The target was a DNA-binding NarL/FixJ family response regulator from Armatimonas.

Target sequence: MSTQPNRITTSCPLTPALKNLLETAVLLRTTNNKILADYLCVSEETVKSGFRRIGQQIQTHSRSETLLHALLQGWVVPPFEFRS

Starting nanobody, numbered sequentially: EVQLVESGGGVVQPGGSLRLSCAASGFTFRLAVMYWYRQAAGIERELIASISRDGTIHYVDSVKGRFTISRDNSENTMYLQMNSLRAEDTGLYYCAAIEEIGVVISYYWGQGTLVTVSS

Predicted structure:
Amino acid sequence: MSTQPNRITTSCPLTPALKNLLETAVLLRTTNNKILADYLCVSEETVKSGFRRIGQQIQTHSRSETLLHALLQGWVVPPFEFRS
Amino acid sequence: EVQLVESGGGVVQPGGSLRLSCAASGFTFRLAVMYWYRQAAGIERELIASISRDGTIHYVDSVKGRFTISRDNSENTMYLQMNSLRAEDTGLYYCAAIEEIGVVISYYWGQGTLVTVSS
């Protein structure tokens, strides 16, 4: 059964490329530069720069917090869900 | 099975206080960063406070000085003490957690507890 958190989806303020970075991090359950860079076929510096820009734009304090925020806003869809 | 269960919400007059609890099970609470979010009807969810596993705390400006986040790792419970409540604090308050083990990240959140601040 596909289950998502109770949320109201808001307009995503991120560019498609930055949104794709977050979607990939959610899919792979990691914010590791090398893992993401390898999957996305970009440099590790591109991954680092992407997270820096997102964090500045949405005012979060870590990559994990950035992902949680995007998930709770409905900007990205989680690949799996644990029901509580 | 992971559960985050919020409690302590209710109806209160402006200037009043409430204390929310977030009881956690099914993951290693002491290793998680814990968060409080709130959502008023029809608007986006707002991160209002966080507390890391080492106790580092952040607040959004609108609640600084009025709300206090804390955690008790022995009881797997996080708290939010809300003082000087205002009408704009009305909303669904829920907790969320991030558990990082190595490079792997897990995300959890609860269903929320309703806080209504009305005269």

All structures and binding outcomes here were computed, and none came from measurement.

## Variant 1: Ala96

The first mutation was alanine 96 to tyrosine, in the binder's CDR3, where the alanine rested against target Leu68. The result was a large predicted loss. No reliable complex emerged, possibly because a ring could not fit in the space of a methyl group.

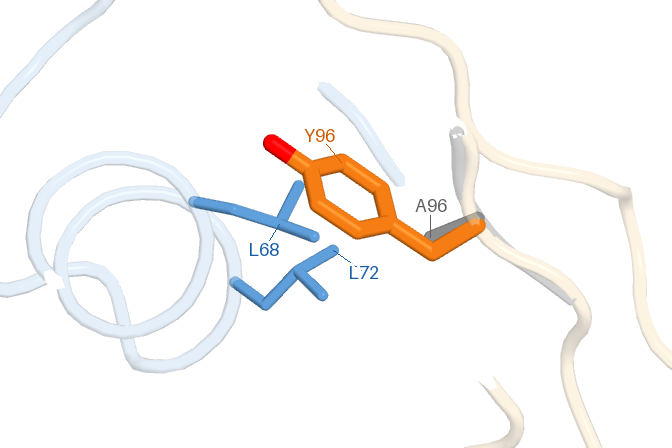
Alanine 96 to tyrosine, overlaid on the earlier pose, with the old side chain gray, the new one orange and target Leu68 and Leu72 blue. The close-ups each come from a single predicted structure, whose polar contacts are dashed; a bond that most other predictions lack is treated as absent in the text.

## Variant 2: Val103

Mutating valine 103 to tryptophan enlarged a CDR3 residue whose backbone hydrogen-bonded to target Thr30. Predicted binding was essentially unchanged, and valine stayed. Tryptophan kept that bond and added no contact, suggesting that the side chain mattered little.

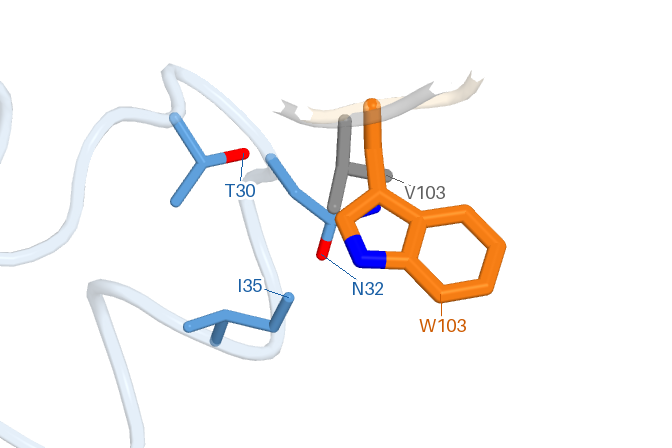
Valine 103 to tryptophan, with target Thr30, Asn32 and Ile35.

## Variant 3: Ile98

In CDR3, isoleucine 98 to glutamine replaced a side chain lying against target Ser64 and Leu68. This was predicted to diminish binding. The variant could not be placed with confidence, but a polar amide was probably a poorer partner for Leu68.

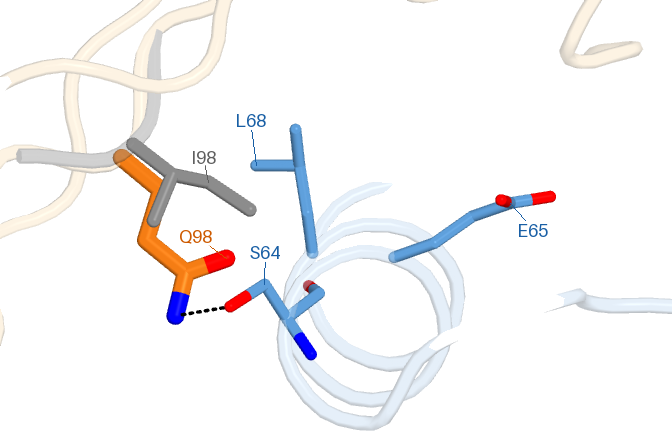
Isoleucine 98 to glutamine, with target Ser64, Glu65 and Leu68.

## Variant 4: Val104 and Tyr107

Two CDR3 mutations came together: valine 104 to lysine and tyrosine 107 to glutamate. The valine grazed target Arg29, while the tyrosine covered target Leu67, Leu68 and Leu71. The pair brought a large predicted loss and left the binding geometry uncertain. A carboxylate among leucines was a likely cost, although lysine near Arg29 may also have contributed.

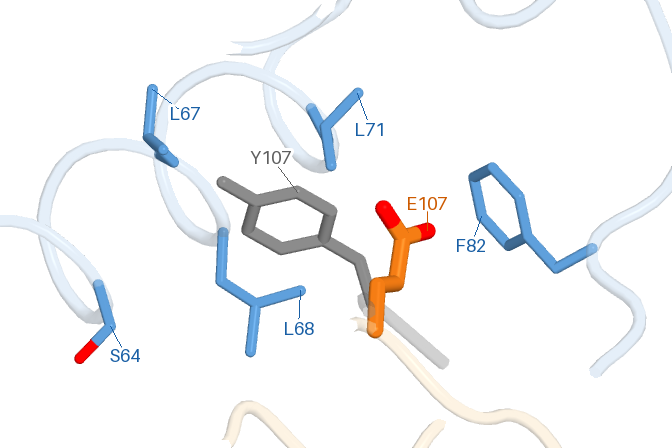
Tyrosine 107 to glutamate, with target Ser64, Leu67, Leu68, Leu71 and Phe82.

## Variant 5: Tyr107

Tyrosine 107 to phenylalanine removed the hydroxyl from the ring covering those same target leucines. It was predicted to boost binding greatly, and this variant became the working design. The ring still met Leu67, Leu68 and Leu71, so the gain may have come from no longer holding a polar group against a greasy patch.

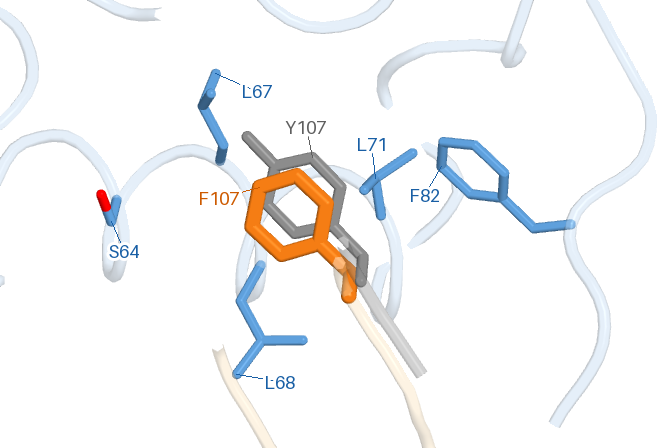
Tyrosine 107 to phenylalanine, with target Ser64, Leu67, Leu68, Leu71 and Phe82.

## Variant 6: Val33

Valine 33 to aspartate altered a CDR1 position with no consistent target contact. A predicted gain followed, and the working design took up the mutation. Aspartate made no steady contact either, and the backbone bond from binder Val103 to target Thr30 disappeared, so the contacts did not explain the gain.

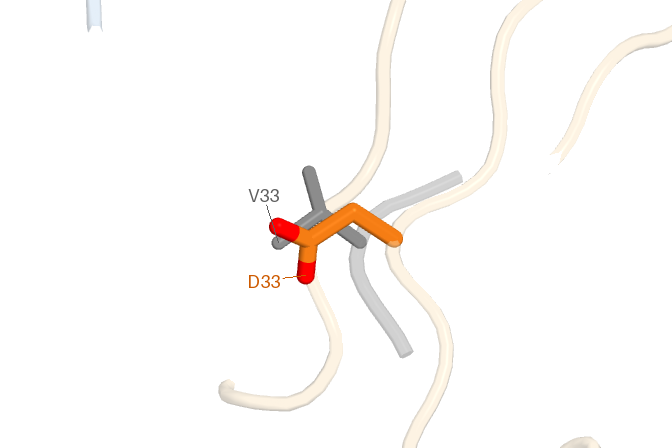
Valine 33 to aspartate, with no target residue near enough to draw.

## Variant 7: Tyr35 and Val103

This variant combined tyrosine 35 to tryptophan, in CDR1, with valine 103 to threonine. In the working design, Tyr35 hydrogen-bonded to target Glu65 and lay against it and Leu68, while Val103 only brushed target Arg29 and Thr30. Together the mutations were predicted to diminish binding.

Tryptophan kept the packing without the hydrogen bond. Threonine reached target Asn32 and Ile35 and bonded to Thr30 through its backbone. The binder shifted, parting its Ile98 from Glu65 and its Val104 from Arg29. The bulkier ring may have been responsible, but neither mutation was tested alone.

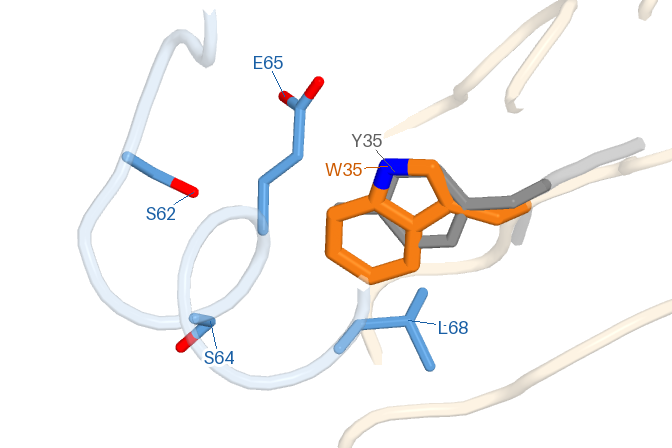
Tyrosine 35 to tryptophan, with target Ser62, Ser64, Glu65 and Leu68.

## Variant 8: Ile105

Isoleucine 105 to asparagine changed a CDR3 residue that leaned on target Arg29 and Thr30 and bonded backbone to backbone with Arg29. The outcome was a predicted loss. Asparagine kept the backbone bond and added a hydrogen bond to target Ser64, and binder Val103 regained its bond to Thr30. These apparently did not repay the lost nonpolar packing.

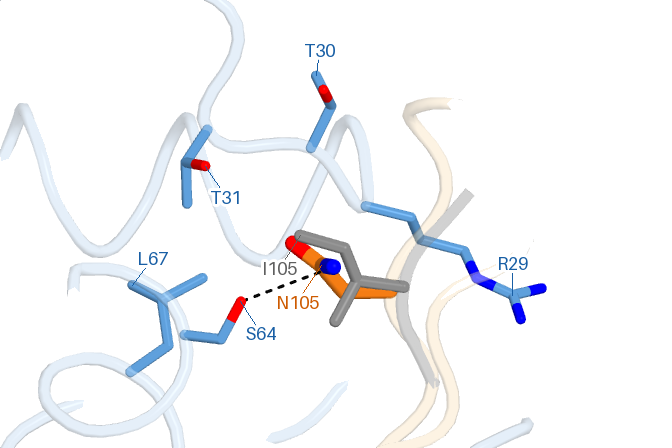
Isoleucine 105 to asparagine, with target Arg29, Thr30, Thr31, Ser64 and Leu67.

## Variant 9: His58 and Ile105

Histidine 58 to serine, in CDR2, accompanied isoleucine 105 to leucine. The histidine had touched target His61, and the isoleucine target Arg29 and Thr30. The combination was predicted to boost binding, and both mutations entered the working design.

Ser58 scarcely reached His61. Leu105 kept the backbone pairing with Arg29, made a further backbone hydrogen bond to it, and nestled against Arg29 and target Ser64. Binder Trp109 picked up target Pro78, while binder Glu100 lost its bond to Ser64. Leucine's shape may have fitted better between the target's loop and helix, though the credit could not be divided.

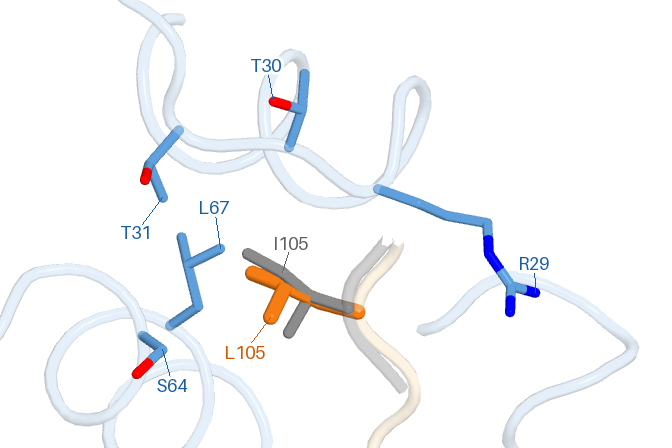
Isoleucine 105 to leucine, with target Arg29, Thr30, Thr31, Ser64 and Leu67.

## Variant 10: Tyr35 and Leu105

Tyrosine 35 to aspartate was paired with leucine 105 to arginine. The tyrosine had engaged target Glu65 and Leu68, and the leucine target Arg29 and Ser64. The predicted loss was large, with no dependable pose. Charge repulsion was plausible at either site, with aspartate near Glu65 and arginine near Arg29.

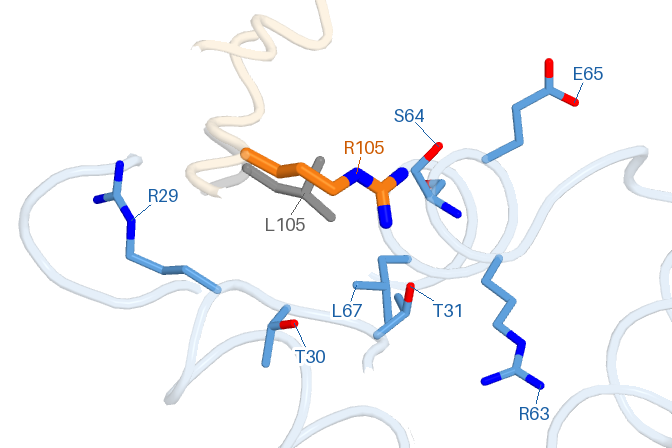
Leucine 105 to arginine, overlaid on the earlier pose, with target residues including Arg29, Arg63 and Ser64.

## Variant 11: Ile98 and Phe107

Next came isoleucine 98 to valine with phenylalanine 107 to arginine. Ile98 had contacted target Ser64, Glu65 and Leu68, and Phe107 the target's leucine patch and Phe82. These mutations were predicted to diminish binding sharply, and the complex could not be modelled confidently. A charge on the hydrophobic patch seemed the likelier cause, but the shorter valine could also have loosened the packing.

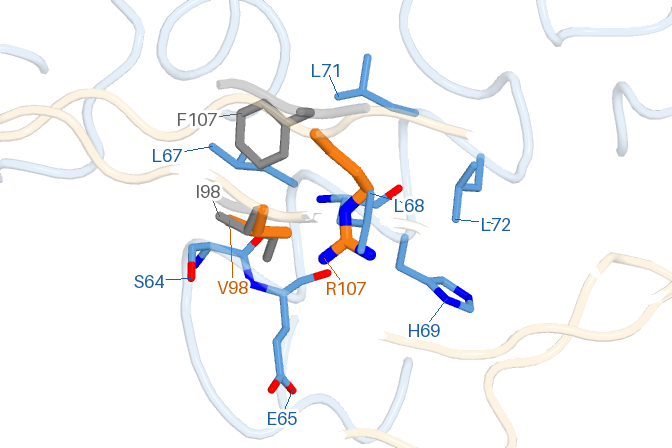
Phenylalanine 107 to arginine and isoleucine 98 to valine, overlaid on the earlier pose, with target residues including Ser64, Leu67, Leu68 and Leu71.

## Variant 12: Ser106

Serine 106 to leucine replaced a CDR3 residue that hydrogen-bonded to target Arg29. A large predicted loss resulted. Leucine touched Arg29 without bonding to it, binder Leu105 lost its extra bond to that arginine, and binder Phe107 left target Phe82. The serine hydroxyl may have held Arg29 in a position that also served neighboring contacts.

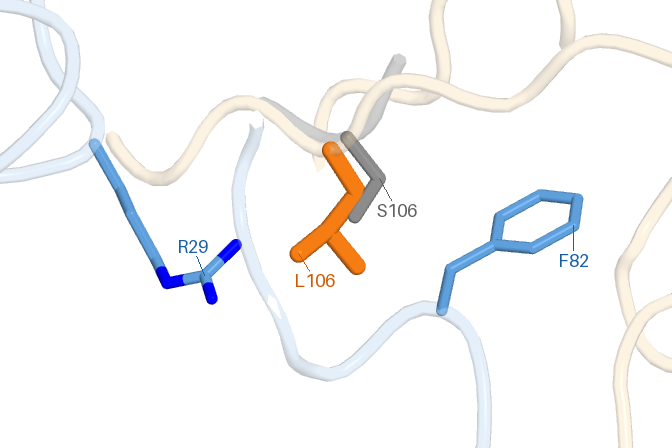
Serine 106 to leucine, with target Arg29 and Phe82.

## Variant 13: Ser106

Serine 106 to valine put a compact, branched side chain in place of the same partner of target Arg29. This was predicted to diminish binding greatly. Valine made no lasting target contact, the same neighboring contacts vanished, and binder Trp109 separated from target Pro78. Similar losses with side chains of different sizes pointed to the missing hydroxyl.

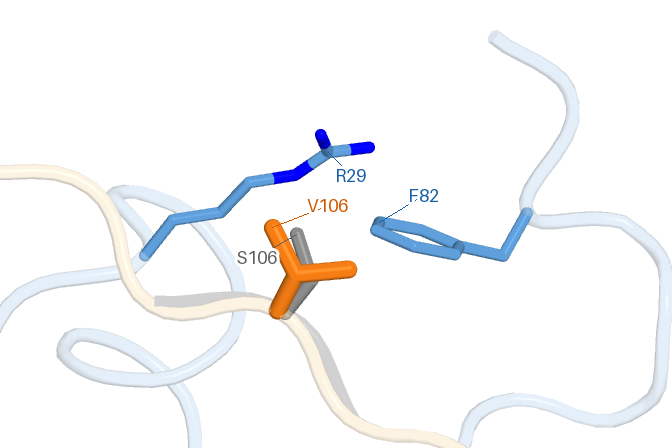
Serine 106 to valine, with target Arg29 and Phe82.

## Variant 14: Val103

Valine 103 to serine changed a residue that skimmed target Arg29 and Thr30. Predicted binding held about level, so the working design kept valine. Serine was similarly peripheral, which probably explained the tolerance. Elsewhere, binder Leu105 gained contact with Thr30 and binder Trp109 lost target Pro78.

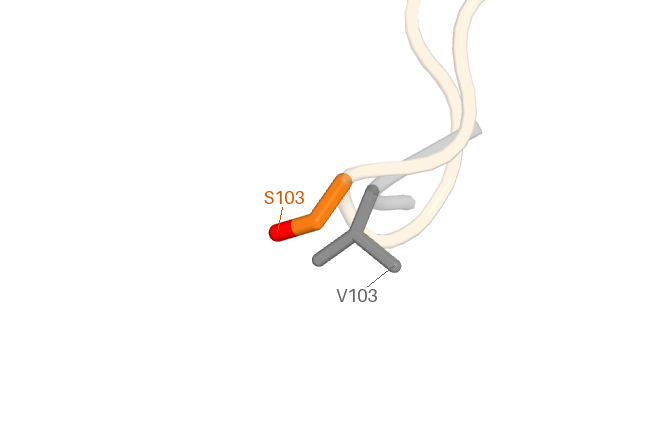
Valine 103 to serine, with no target residue near enough to draw.

## Variant 15: Leu105

Leucine 105 to tryptophan enlarged the residue that bonded to target Arg29 and sat between it and Ser64. It produced a large predicted loss. Tryptophan lay against target Thr31, Arg63, Ser64 and Leu67, but neither it nor binder Ser106 bonded to Arg29, and binder Trp109 lost target Pro78. The indole was probably too big to let CDR3 stay paired with the target loop.

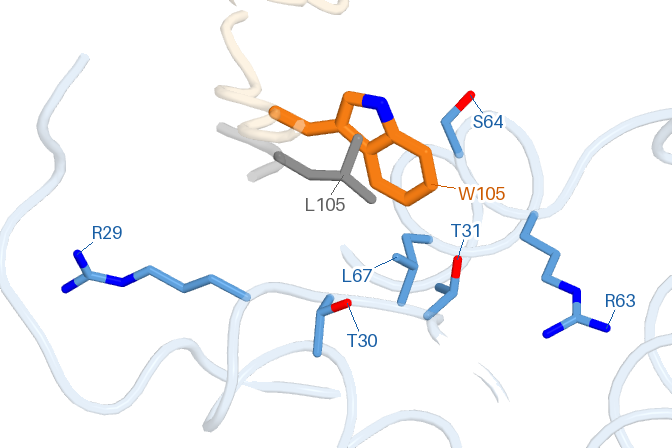
Leucine 105 to tryptophan, with target Arg29, Thr30, Thr31, Arg63, Ser64 and Leu67.

## Variant 16: Tyr35

Tyrosine 35 to isoleucine replaced the side chain that hydrogen-bonded to target Glu65 and rested on it and Leu68. The mutation was predicted to diminish binding sharply. Isoleucine reached only Leu68, and the pose moved. Binder Trp109 lost target Leu71 and Pro78, while binder Val103 and Leu105 gained contacts with target Thr30. Tyrosine's combination of ring and hydroxyl, which no tested replacement offered, probably helped seat the binder on the helix.

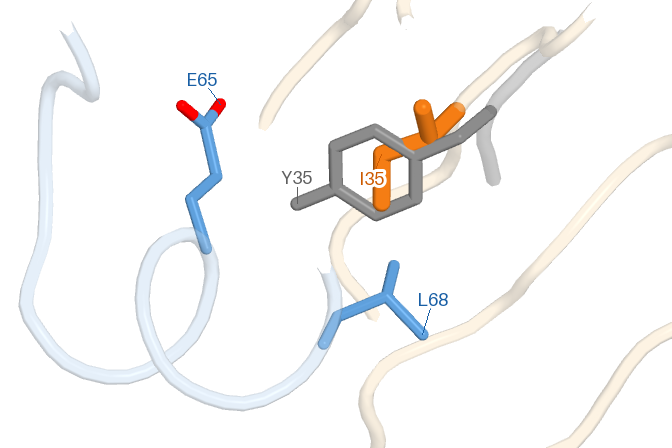
Tyrosine 35 to isoleucine, with target Glu65 and Leu68.

## The final design

Variant 9 was the best overall, with a large predicted gain over the start. It carried valine 33 to aspartate, histidine 58 to serine, isoleucine 105 to leucine and tyrosine 107 to phenylalanine.

Final sequence: EVQLVESGGGVVQPGGSLRLSCAASGFTFRLADMYWYRQAAGIERELIASISRDGTISYVDSVKGRFTISRDNSENTMYLQMNSLRAEDTGLYYCAAIEEIGVVLSFYWGQGTLVTVSS

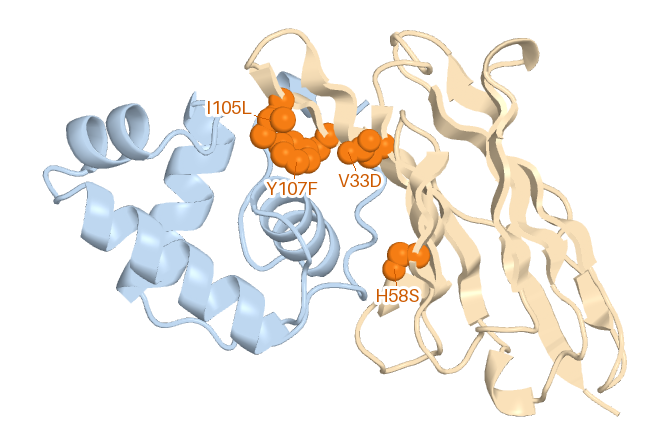
The final complex, with the target pale blue, the binder pale orange and side chains that differ from the start as orange spheres.

## What the predictions favored

The predictions favored nonpolar cover for the target helix bearing Leu67, Leu68, Leu71 and Leu72. On the binder, that meant a small residue at 96, isoleucine at 98 and phenylalanine at 107, with Tyr35 alongside to bond to target Glu65. Binder framework residues Tyr37, Arg45, Tyr94 and Trp109 gathered around Leu72 but were never varied.

At the target's Arg29 loop, the models preferred backbone pairing through a medium-sized aliphatic residue at binder position 105, beside a small hydrogen-bonding serine at 106. Binder position 103 tolerated both large and small side chains. Aspartate was favored at 33 for no evident reason, and serine at 58 was never assessed alone.

The changes to avoid, on these predictions, were bulky rings at 96 or 105, polar replacements at 98 or 105, and removal of Tyr35 or Ser106. Charges at 35, 105 and 107 also looked unfavorable, although each was tested only alongside another mutation.